The target is a DUF1436 domain-containing protein from Gammaproteobacteria.

Target sequence: MTFNKDQDYWTRCYCTNEFLLIETQSGLGMVAADNLFPPHLLPPDIDNQSIGETILQALSDSRTLTVKECETFFDFEKGKEEYAAWVAMLMEKYGYKTKKSLFKNMKNCGIHCFNGVITISPTRHEKLEGWGREKGDGIEDVILSVDSSPTEIGAGLRLALSRCKG

Starting nanobody, numbered sequentially along the chain: EVQLLESGGGEVQPGGSLRLSCAASGFTVDYKEMSWYRQAPGKQREWVSHINFRGRTIYAESVKGRFTISRDNAKNTLYLQMSSLRAEDTAVYYCARLYFFRKVLDAVWGQGTLVTVKP

Every structure and outcome here is a computed prediction, and none is a laboratory measurement.

## Positions 28 and 31

How does T28S+Y31F stack up against the starting design? Ahead of it in predicted binding, so both substitutions stay. In the binder's CDR1 loop, Y31 only grazes target R133, whereas F31 rests against target K135. S28 loses the hydrogen bonds that T28 makes to target E134. Better ring packing may outweigh that loss, but neither substitution is tested alone.

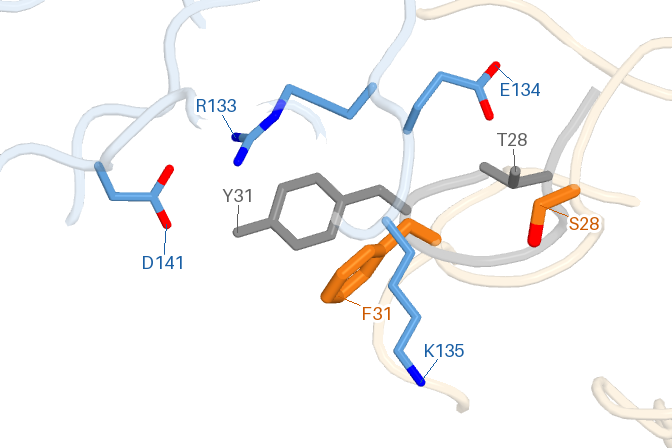
T28S+Y31F near target R133, E134 and K135, with old side chains gray, new ones orange and target residues blue. Dashes in these pictures mark polar contacts in a single prediction; a bond that most other predictions lack is treated as absent in the text.

## Position 102

Does R102F improve, impair or maintain binding? It is predicted to impair it severely. In CDR3, R102 lies against target Y83 and W86 and forms a salt bridge with target E23. Phenylalanine keeps those aromatic neighbors but loses the bridge, which suggests that this partly polar pocket needs more than a nonpolar ring.

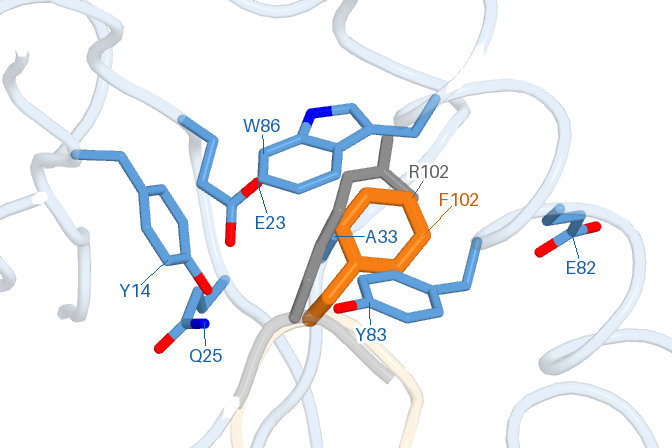
R102F among target E23, A33, Y83 and W86.

## Positions 32 and 58

Would K32H+I58V be a gain or a loss for binding? A predicted gain, and both substitutions carry forward. In CDR1, H32 replaces lysine's salt bridge to target E134 with a hydrogen bond, and binder S28 now hydrogen-bonds to E134 too. In CDR2, V58 touches target L28 as isoleucine does. The rearranged bonding around E134 may help, though the two effects cannot be separated.

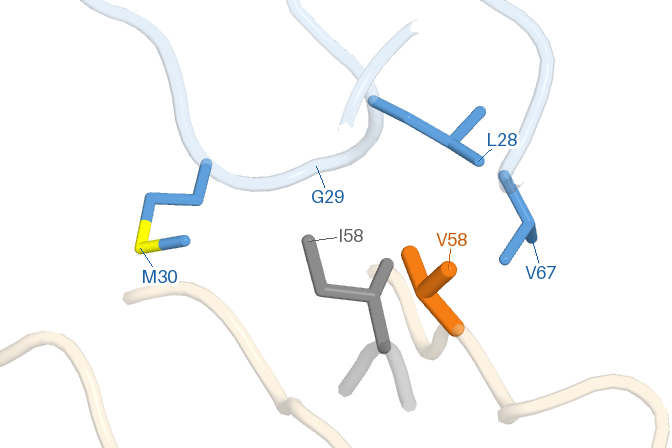
I58V beside target L28, G29 and M30.

## Positions 27 and 31

If we make F27N+F31N, do we lose affinity? Yes, predicted affinity falls sharply. Binder N27 gains a hydrogen bond to target E134, but binder S28 and H32 lose theirs. N31 also gives up the packing of F31 along target R133, E134 and K135. A small amide probably covers this target loop less well than a broad ring.

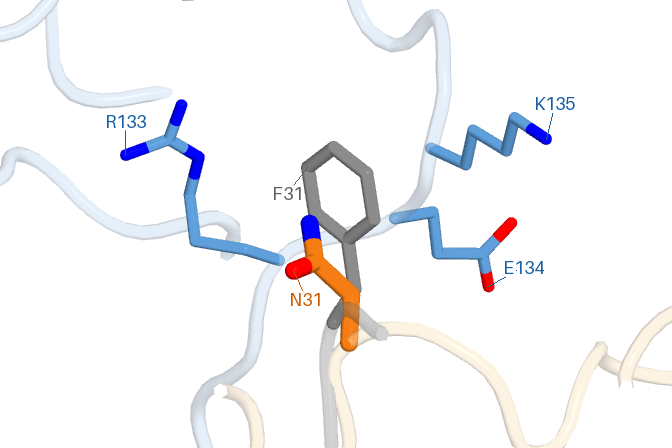
F31N beside target R133, E134 and K135.

## Positions 102 and 103

How does R102Y+K103N compare with the best design so far? Far behind it in modelled binding. Binder Y102 still sits against target Y83 and W86 and hydrogen-bonds to target N35, but has no salt bridge to target E23. Binder N103 loses lysine's bridge to target E82 and its contacts with target F73. Removing both positive charges from this acidic neighborhood is a plausible cause.

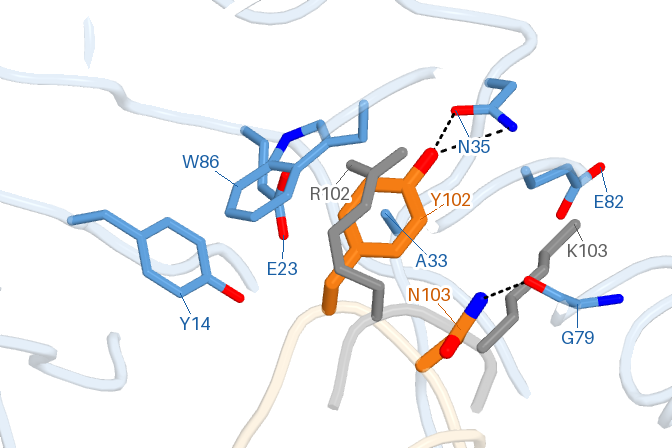
R102Y+K103N among target E23, N35, E82 and W86.

## Positions 54 and 101

Is R54Q+F101I expected to improve, impair or maintain binding? It likely maintains it, and the mutant is not adopted. Binder Q54 preserves arginine's contact with target W10 and its hydrogen bond to target H112. Binder I101 still meets target Y83, E129 and W131, but no longer Y14, W86 or F103. A smaller hydrophobic side chain seems tolerable here, at least alongside Q54.

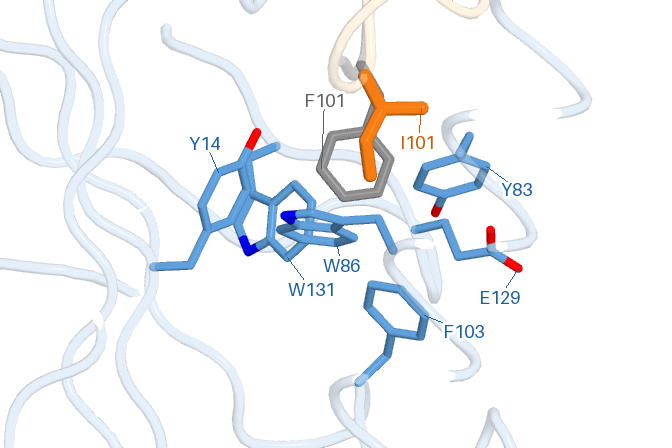
F101I among target Y14, Y83, W86, F103 and W131.

## Position 54

Would R54L be a gain or a loss? A gain in computed binding, so L54 joins the best design so far. Leucine gives up arginine's contacts with target H112 but stays against target W10, while binder R56 picks up target F114. A compact nonpolar side chain may suit the tryptophan surface better than a long, charged one.

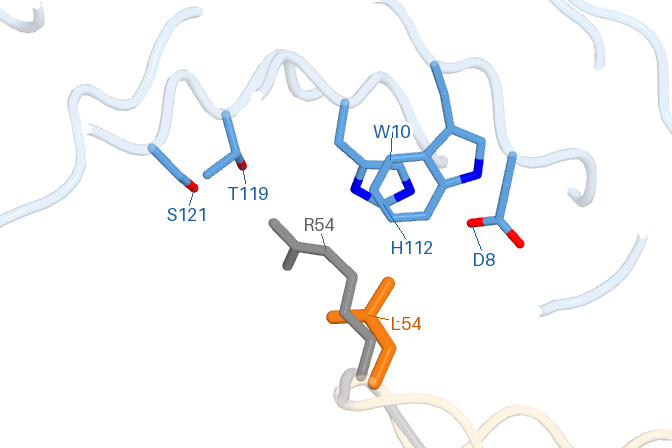
R54L near target D8, W10 and H112.

## Aspartate at 99

If we make Y99D, does affinity drop? No, predicted affinity holds about steady, and the design keeps Y99. This CDR3 tyrosine lies on target G130 and W131 and hydrogen-bonds to the W131 backbone, whereas aspartate finds no lasting partner. The contacts do not explain why that costs so little.

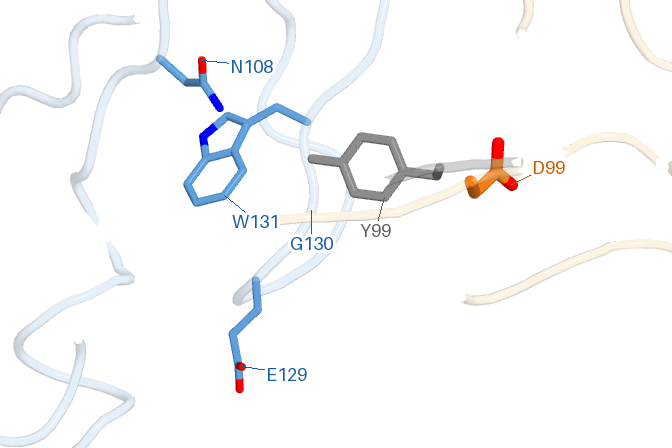
Y99D near target E129, G130 and W131.

## Phenylalanine at 99

How does Y99F stack up against the best design so far? Behind it in predicted binding. Binder F99 loses the hydrogen bond to target W131 and only brushes that residue. Yet aspartate sheds the same interactions without a clear penalty, so their loss alone cannot be the explanation.

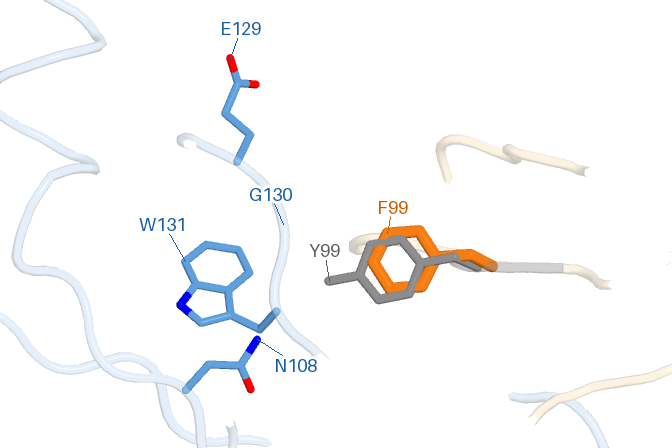
Y99F near target G130 and W131.

## Position 32

Does H32Y improve, impair or maintain binding? It is expected to impair it. Both binder side chains hydrogen-bond to target E134, so the contacts reveal no cause. The larger ring may simply fit less comfortably beside this loop.

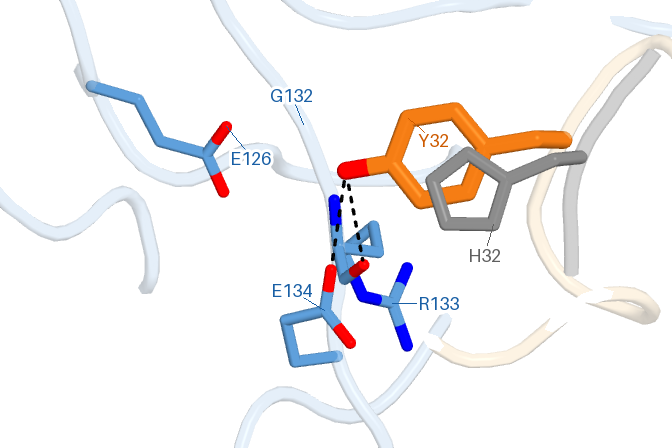
H32Y beside target G132, R133 and E134.

## Position 105

Would L105D be a gain or a loss for binding? A large predicted loss. Either CDR3 side chain touches target F76, but leucine offers the ring a hydrophobic surface. Aspartate probably pays to shed water from its charge and gains no salt bridge in return.

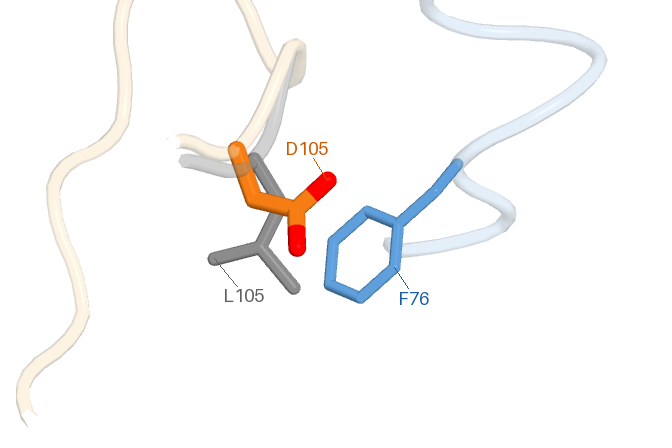
L105D against target F76.

## Positions 102 and 103 again

If we make R102F+K103G, do we lose affinity? Yes, computed affinity falls steeply. The salt bridges to target E23 and E82 both vanish, the binder shifts on the target, and binder Y99 loses its hold on target G130 and W131. The missing charges and glycine's flexibility may together unseat CDR3.

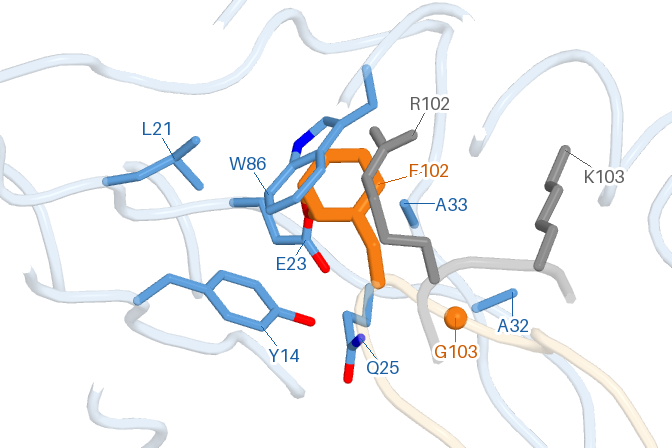
R102F+K103G among target Y14, E23, A33 and W86.

## Positions 32 and 106

Where does H32K+D106N stand against the best design so far? Far behind it in predicted binding. Binder K32 regains its salt bridge to target E134, while binder S28 and F31 lose some contacts with that loop. In CDR3, neutral N106 loses aspartate's bridge to target K127 and finds no stable replacement. Either substitution could contribute.

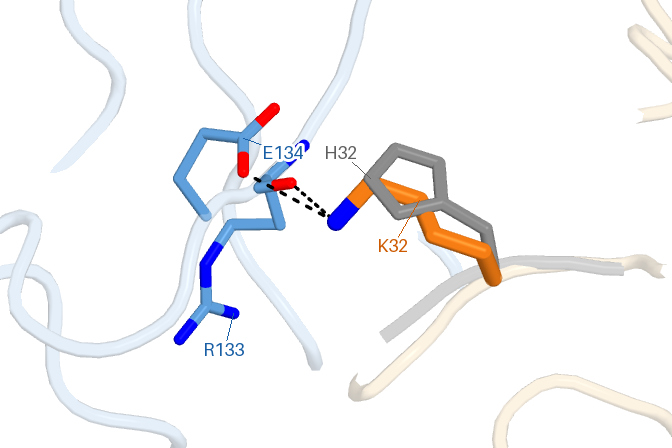
H32K beside target R133 and E134.

## Positions 56 and 101

Should we expect R56Y+F101T to improve, impair or maintain binding? It likely impairs it greatly. Binder Y56 loses arginine's salt bridge to target D8 and scarcely reaches target F114. Binder T101 keeps only target W131 from the aromatic pocket around F101. Threonine may be too small and polar where isoleucine suffices, but the lost bridge could matter as well.

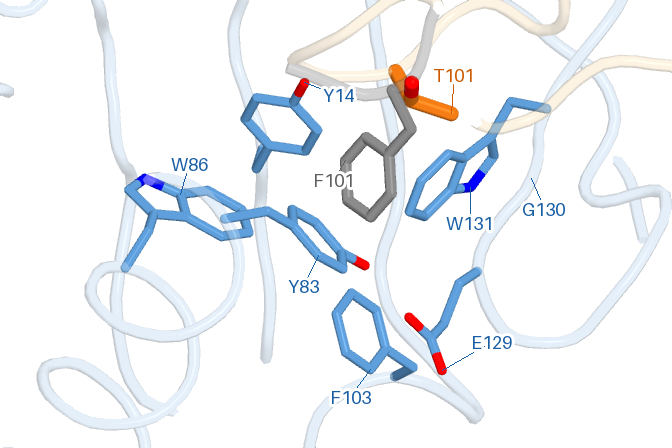
F101T among target Y14, Y83, W86, F103 and W131.

## Positions 54 and 100

Would L54Y+F100D be a gain or a loss? A heavy loss in modelled binding. Binder Y54 touches target H112 instead of W10. Binder D100 hydrogen-bonds to target Y14 and N108, abandoning phenylalanine's contacts with target M30, F74 and F76, and neighboring binder F101 loses part of its pocket. The new polar bonds apparently cannot repay the packing lost at the two sites.

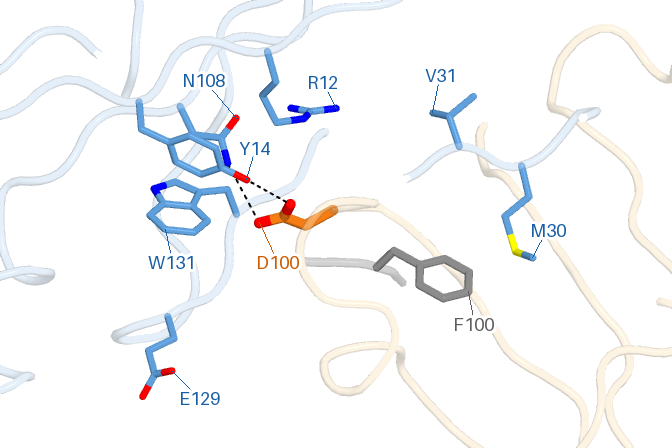
F100D near target Y14, M30 and N108.

## Positions 31 and 102

If we make F31M+R102Y, do we lose affinity? No, predicted affinity is roughly kept, though the mutant is not adopted. Binder M31 lies along target R133, E134 and K135. Binder Y102 loses the salt bridge to target E23 but retains the aromatic packing and the hydrogen bond to target N35. That bridge thus seems dispensable with binder M31 and K103 present, and tyrosine's polar tip may supply what phenylalanine lacks.

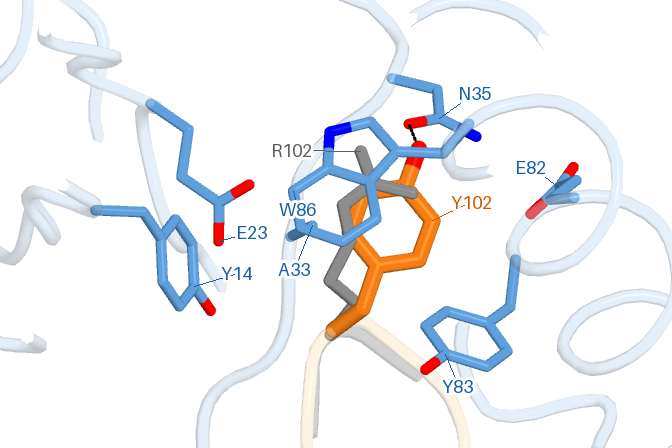
R102Y among target E23, N35, Y83 and W86.

## What this target wants

The best design overall carries T28S+Y31F+K32H+R54L+I58V. It is predicted to bind far better than the starting nanobody, and its interface is modelled with confidence.

Final sequence: EVQLLESGGGEVQPGGSLRLSCAASGFSVDFHEMSWYRQAPGKQREWVSHINFLGRTVYAESVKGRFTISRDNAKNTLYLQMSSLRAEDTAVYYCARLYFFRKVLDAVWGQGTLVTVKP

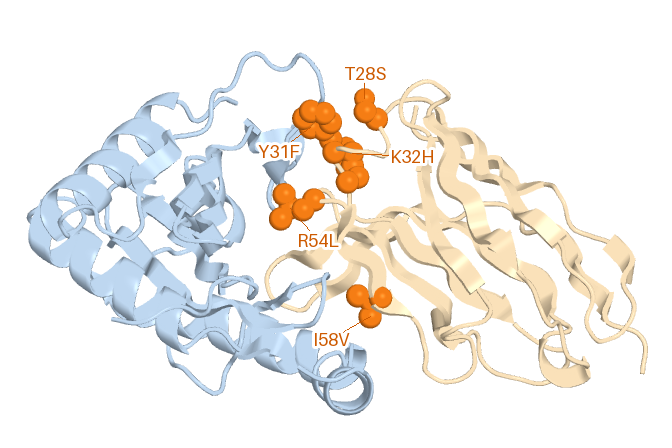
The final complex, with the target pale blue, the binder pale orange and side chains that differ from the start as orange spheres.

The predictions favor keeping CDR3 as the core of the interface. Its hydrophobic side chains meet the target's aromatic ones: F100 against target F74 and F76, F101 in the pocket lined by target Y83, W86 and W131, and L105 against target F76. Position 102 appears to need a large side chain with a polar tip, arginine or in some settings tyrosine. Binder K103 and D106 pair with target E82 and K127, as CDR2's R56 does with target D8, although these three are only changed alongside other substitutions.

Around that core, the predictions favor leucine at 54 against target W10, a sizable nonpolar residue at 31, and S28 and H32 hydrogen-bonding to target E134. They disfavor phenylalanine at 99 or 102, tyrosine at 32 and aspartate at 105, along with mutants that remove both positive charges at 102 and 103 or put small polar residues at 31, 100 or 101.